Biochemist: The target is an SMI1/KNR4 family protein from Actinomycetes.

Target sequence: MSDAYSPIPELNLLKGFQDRSADFFSPGFELREYGKGVAWSDDEAPEFDARIISFARATVSGSSYALWRYDDDADLSALPVIFFGDEGDLYVAAHDLRDLFHELAQDDPDDIAPDRRSYIETRRAYKVWLESTFGPVPPERERGPMAEYGWRFADWLTAVGMEDAAEIVVDNLEAMGIDRP

Starting binder sequence: RRRRPIRVYIKIRDDGSLELVASLVEGGELEVKRDDDDPRSIELVASFDDDEVEIELEYDDDELKVDVDSDDFDVKVARDDDLVEVVVRKKER

This is the structural model for those sequences.
């Protein structure tokens, strides 16, 4: 079973859905080569590369989603998801992959052109597939992913020599009103 | 205050018309203005905390033209085939 798209069942299931889809199900999002690395890599910070596992393009412009492997013993499907912005933004986007997949399914309140048949049908198929594969949307968590992981991630970035990146995360935490625990 | 950008997704149809596909508007607001007589043009009015920017997109002859009406916002446009992404971020002071 070592020839799957990734070692993570959740990603393999989404890869199957993506491959069967005739249109995009979440604009800008596309699963890419598992573990390829992110544009934020710095060869003076090798511990950064060791713990950041990229898996998707997040935006058409080339931002990335990656897993933060903060603990050698953590289940890969339970790792937090980081957004690495191609324009310089950086934050914890989701508690784990399933949380991200539900975020990708959020309706847009501006309701874009309800007569867009191909996209509308693909998004509906995605939402149906998501619920049938992973169950209904879980109850809203008391804390968002930045509240749970943000300060730990910023401190880790500093510890591995990515101080400029850490400052971006701290700025986001402060803008969100999230105090150090 | 969260500082996430507004993201707007627009499809270029086979006849060159622009069709708004989706938007991600967490923390901001977005208004879409269309002229029924000009399907190759779309205007976006994005706002954060009473500040707004007007962005006009026009598609002609395989070229996407972008006109931005404010210095207070960073606006980036990316294209992958027939999918256009507009990202709007309010500049830091």

Structural biologist: Every structure and effect on binding here is computed, and none is measured.

Biochemist: The first mutant carries L20A and L83P. Binder L20 grazes target I112 and A113, while L83 rests against target F24 and V60. Do these substitutions damage predicted binding?

Structural biologist: They do, badly. The binder cannot be placed reliably, so there are no new contacts to describe. Proline removes a backbone hydrogen-bond donor and may disrupt the strand, though L20A could also contribute. We keep the starting design.

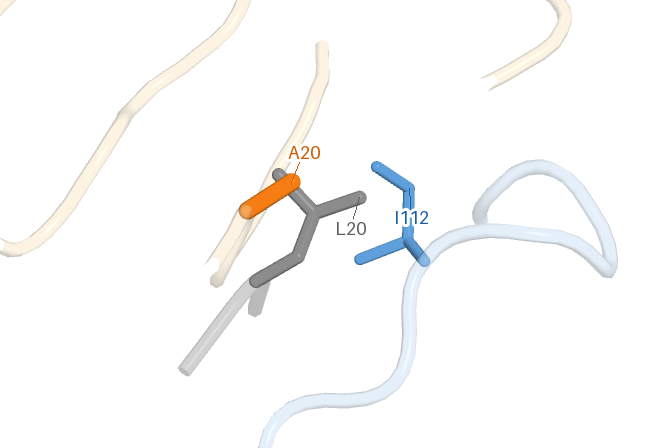
Binder substitution L20A near target I112, with the old side chain gray, the new one orange and target residues blue. Here and below, any dashes link polar atoms that lie close in one sampled model; the text counts only contacts that most of the models share.

Biochemist: Next are K11D and R89E. Binder K11 lies against target R116, positive beside positive, and R89 forms salt bridges with target E87 and D89. What happens to affinity?

Structural biologist: It is predicted to stay about the same. The binder repositions, D11 forms a salt bridge with R116, and E89 has no lasting contact. The gain at one site may offset the loss at the other. Neither substitution is kept.

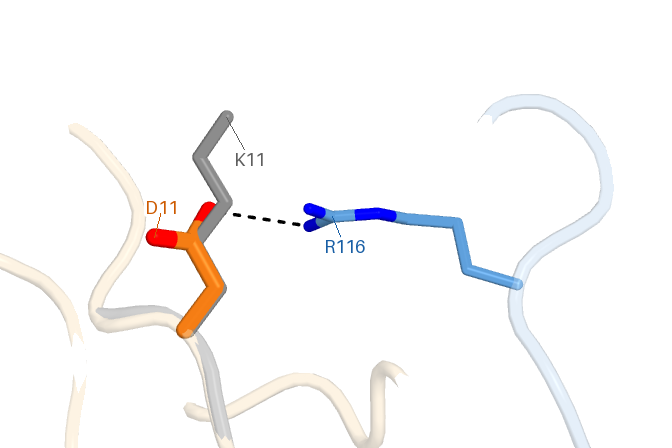
K11D beside target R116, with the old binder laid onto the new pose.

Biochemist: Binder P5 and V45 both sit in strands, without consistent target contacts. Does the P5K, V45Y mutant show enhanced affinity over the starting design?

Structural biologist: Yes, greatly enhanced in the prediction. Neither new side chain holds onto the target, but the binder settles differently: its Y9 meets target G28, and its L20 backbone hydrogen-bonds with target D115. Removing proline may let the first strand form better, though the contacts don't establish a cause. This becomes the best design so far.

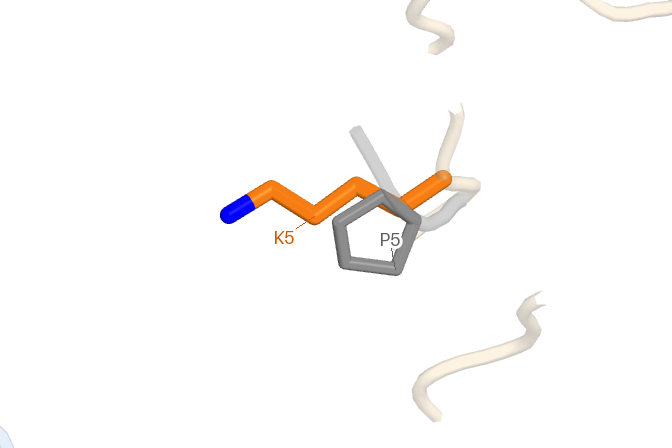
P5K, with the old binder laid onto the new pose and no target residue close enough to draw.

Biochemist: Binder E19 now forms a salt bridge with target R116, and R79 brushes target V60. Good or bad for binding: E19H with R79F?

Structural biologist: Very bad, by the prediction. H19 only skims target D115, and F79 still just brushes V60. Binder S23 gains backbone hydrogen bonds to target D110 and D111, but contacts with G28, I112 and R116 are lost elsewhere. Losing the acid beside R116 is a plausible cause, although R79F may matter too. Both are dropped.

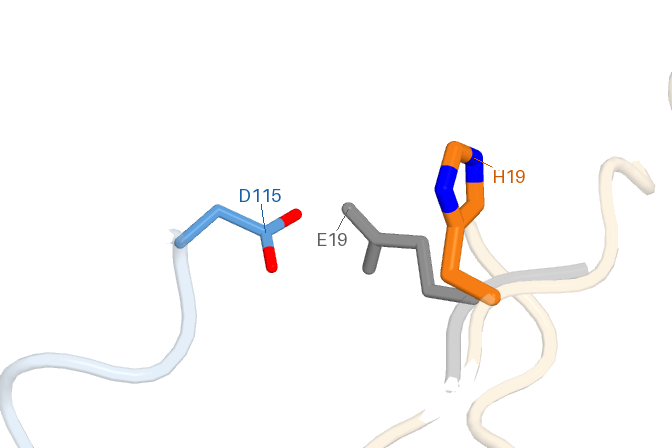
E19H near target D115, with the old binder laid onto the new pose.

Biochemist: Binder Y9 lies against target P27, G28 and V60, and L30 against target I112. Assess whether Y9F with L30F harms binding.

Structural biologist: It does; predicted binding suffers greatly. F9 keeps P27 and V60 but loses G28, and F30 leaves I112. Binder L20 also loses its I112 contact and its hydrogen bonds to D115. The missing hydroxyl or the bulkier residue at 30 could unsettle the fit, so the pair is set aside.

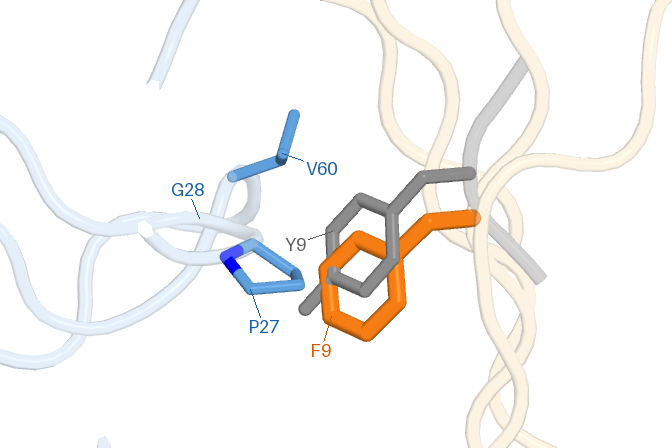
Y9F with target P27, G28 and V60.

Biochemist: Binder R34, in a loop, pairs with target D115. E85 lies against target T59 and V60 and hydrogen-bonds to the backbone of V60 and S61. What do R34I and E85Y do to affinity?

Structural biologist: They sharply reduce it in the prediction, leaving no trustworthy arrangement of the complex. Isoleucine cannot make a salt bridge, and tyrosine probably cannot reproduce the way a carboxylate grips that loop's backbone. Either loss could be responsible, and neither substitution stays.

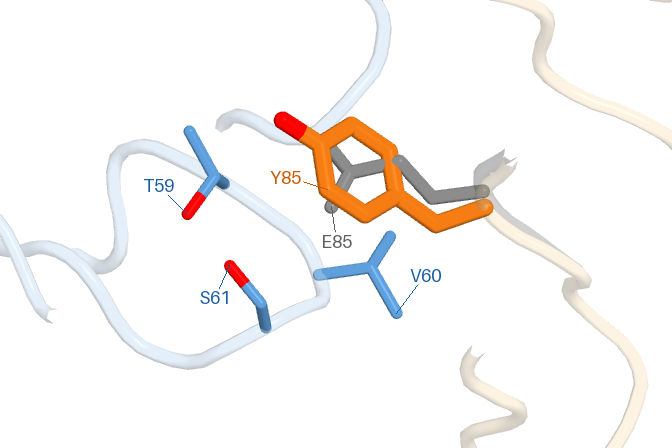
E85Y near target T59, V60 and S61, with the variant laid onto the earlier design's pose.

Biochemist: Take E19Q with L30K, where binder E19 pairs with target R116 and L30 touches target I112. Is affinity enhanced over the best design so far?

Structural biologist: No, it is predicted to be much diminished. In an altered orientation, Q19 meets target A113 and hydrogen-bonds to D115, while K30 forms a salt bridge with D111. Binder L20 again loses its hold on I112 and D115. The new polar contacts apparently don't make up for those lost, and we discard both.

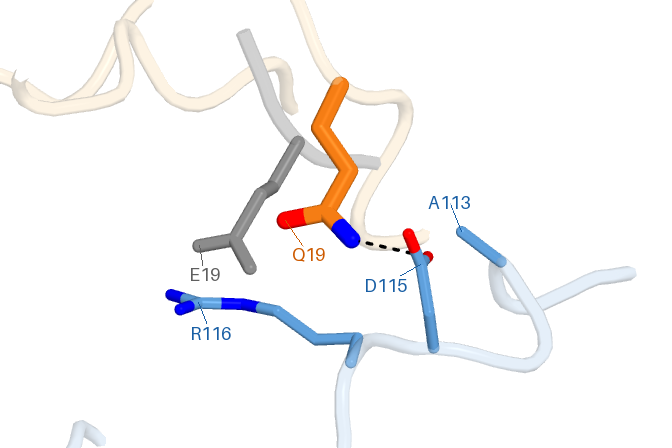
E19Q with target A113, D115 and R116.

Biochemist: Binder L24 makes glancing contact with target D111, and V87 has no regular partner. Are L24R and V87T good or bad for binding?

Structural biologist: Good; predicted binding plainly improves. Yet R24 sits near target R123, a like charge, T87 makes no lasting contact, and binder L20 loses some packing against D115. The contacts don't explain the gain. Both substitutions enter the best design so far.

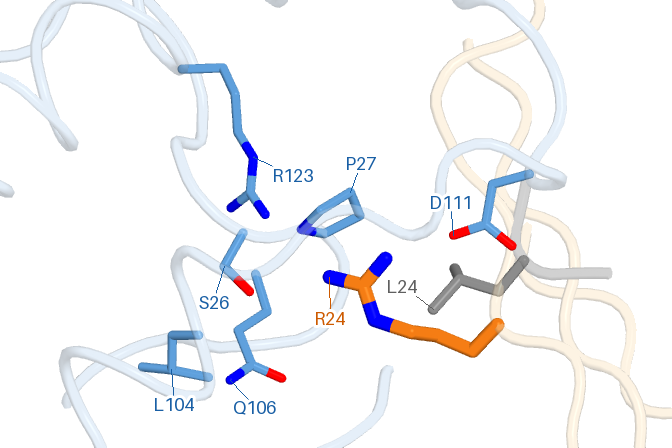
L24R among target S26, P27, L104, Q106, D111 and R123.

Biochemist: Binder S23 touches target I112 and hydrogen-bonds to its backbone and to D111. R79 is at the edge of target V60. Does S23Y with R79Y damage binding?

Structural biologist: It does, severely, as modelled. Y23 spreads over target P109, I112 and P114 and hydrogen-bonds to the backbone of I112 and A113, while Y79 hardly engages V60. But binder K11, L20 and V21 lose contacts with target R116, I112 and Y119, respectively. The large ring at 23 may displace its neighbors, though this is also another poor result with an aromatic at 79. Neither is retained.

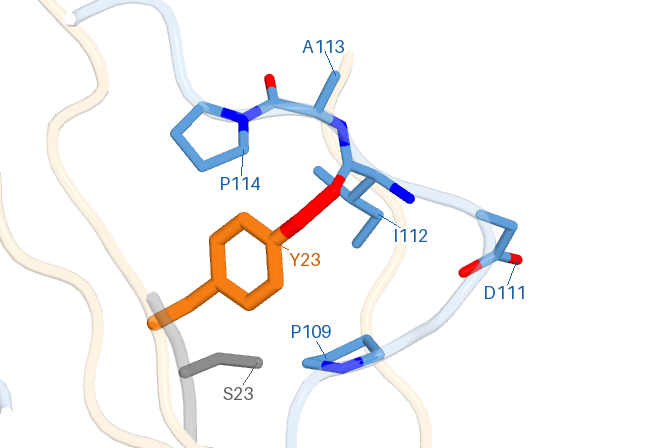
S23Y with target P109, D111, I112, A113 and P114.

Biochemist: Binder K11 lies against target F24 and the like-charged R116, and V25 grazes target D111. How do K11V and V25K affect affinity?

Structural biologist: They raise predicted affinity. V11 keeps both contacts without the repulsion, and K25 forms salt bridges with target D108 and D110. Binder R13 gains one with target D115, while E19 trades its R116 bridge for a hydrogen bond to the D115 backbone. Better charge matching is the likely reason, though the credit can't be divided. This is now the best design so far.

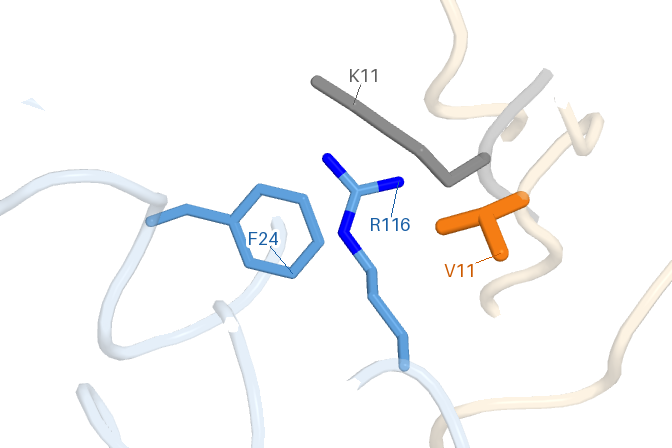
K11V with target F24 and R116.

Biochemist: Binder A22 lightly touches target P27, and K25 has those bridges to target D108 and D110. Does the A22I, K25A mutant bind more tightly?

Structural biologist: No, its predicted binding is weaker. I22 fits against target P27, D111 and Y119, but A25 merely skims D108. Binder K5, which bridges to target E87 and D89 in the best design so far, loses both partners. The added packing seems not to repay the lost charge pairs, so we keep A22 and K25.

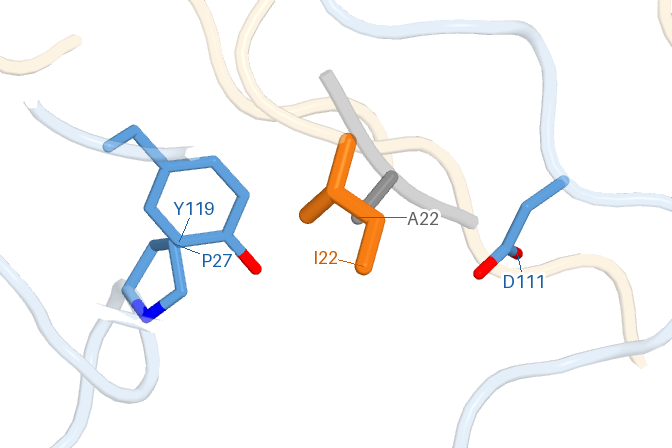
A22I with target P27, D111 and Y119.

Biochemist: Binder L83 nestles against target F24, P27 and V60, and R89 against target E87. Good or bad: L83D with R89E?

Structural biologist: Bad; binding is expected to weaken. D83 still reaches F24 and V60 but loses P27, E89 finds no partner, and the K5 bridges disappear. An acid probably suits neither the hydrophobic patch nor the acidic one. R89E was also in an earlier mutant that held level, which casts some suspicion on L83D without isolating it. Both are left behind.

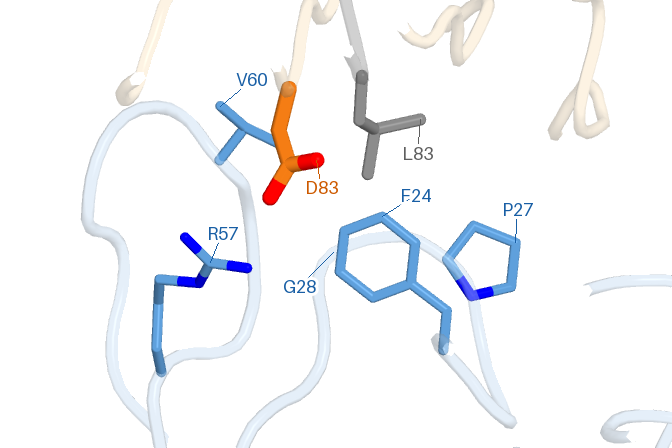
L83D among target F24, P27, G28, R57 and V60.

Biochemist: Binder R1 rests on target A175, and R79 brushes target V60. Assess whether R1K with R79K hurts binding.

Structural biologist: It doesn't; predicted binding is about level. Both lysines touch those partners only lightly, and salt bridges elsewhere rearrange. Keeping a long, positive side chain may be enough at these peripheral positions. The best design so far stands.

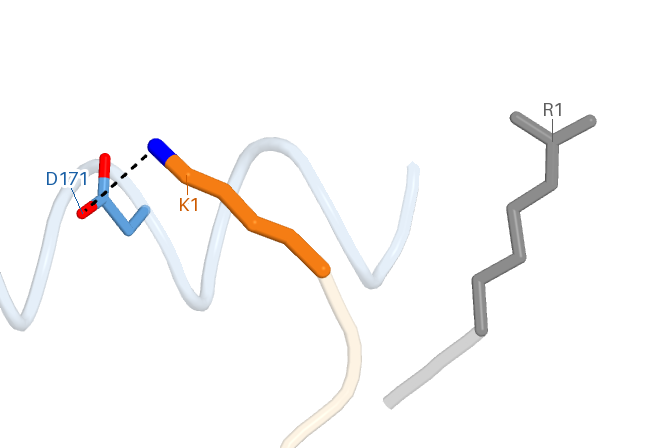
R1K near target D171, with the old binder laid onto the new pose.

Biochemist: Binder K5 bridges to target E87 and D89, and Y9 sits against target P27. What do K5Y and Y9A do to affinity?

Structural biologist: They are predicted to reduce it greatly. Y5 only grazes target Y91, A9 still touches P27, and binder K25 loses its bridge to target D108. Giving up both a matched charge and a broad aromatic surface probably costs too much, even with binder R89 now pairing with target D89. Neither is adopted.

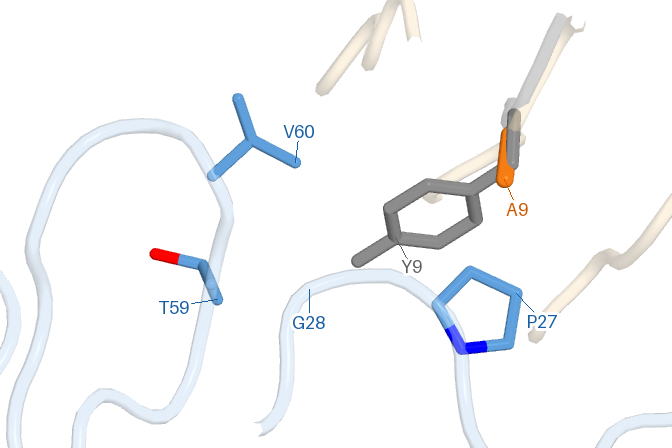
Y9A with target P27, G28, T59 and V60.

Biochemist: Consider K5R with L30I. Binder K5 pairs with target E87 and D89, while L30 no longer has a consistent contact. Is affinity enhanced?

Structural biologist: No, it is comparable in the prediction. R5 keeps the E87 bridge, I30 brushes target I112, and other polar contacts are exchanged. Both substitutions preserve the side chain's character, which may be why they are tolerated. They aren't carried forward.

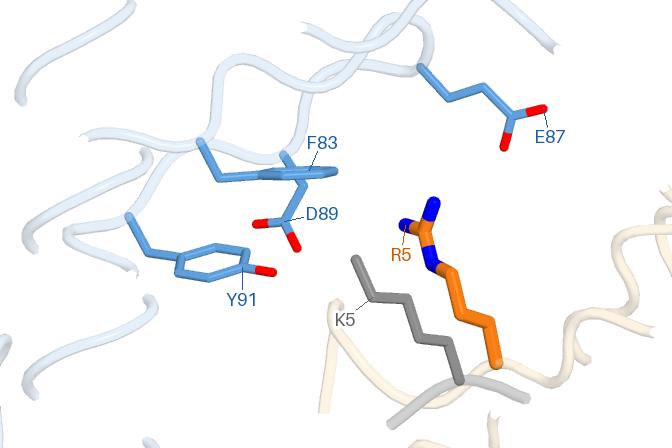
K5R with target F83, E87, D89 and Y91.

Biochemist: Which design is best overall?

Structural biologist: The one combining P5K, K11V, L24R, V25K, V45Y and V87T. It is predicted to bind far better than the start, with a confidently modelled interface.

Final binder sequence: RRRRKIRVYIVIRDDGSLELVASRKEGGELEVKRDDDDPRSIELYASFDDDEVEIELEYDDDELKVDVDSDDFDVKVARDDDLVEVTVRKKER

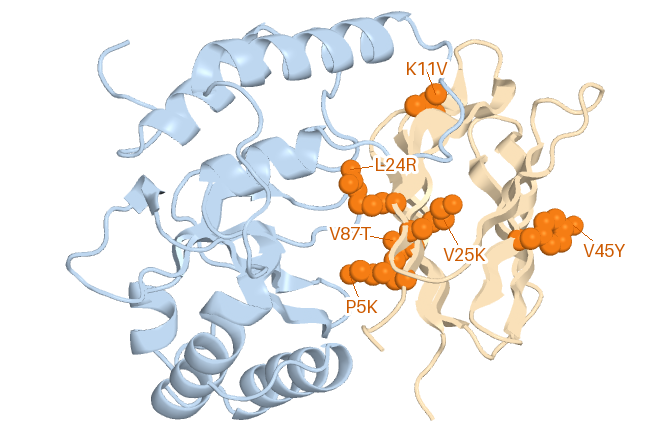
The whole final complex, with the target pale blue, the binder pale orange and side chains that differ from the start as orange spheres.

Biochemist: What does this target want from a binder?

Structural biologist: The predictions favor hydrophobic strand residues surrounded by matched charges. Binder Y9, V11, A78 and L83 cover the target surface formed by F24, P27 and V60, while V21 meets target P114 and Y119. Positive side chains suit the acidic patches: binder K5 and R7 by target E87, with K5 also reaching D89; K25 by D108 and D110; R13 by D115; and K76 by D86. Binder D80 and D82 pair with target R57 and R116. Glutamates at binder 19 and 85 hydrogen-bond to the target backbone, at D115 and R116 and at V60 and S61, respectively.

Since every substitution comes paired, the cautions are tentative. The predictions favor keeping Y9, E19, K25 and E85, and avoiding proline or aspartate at 83, tyrosine at 23, aromatics at 79, and phenylalanine or lysine at 30. They don't reward new contacts that come at the expense of the surrounding interface.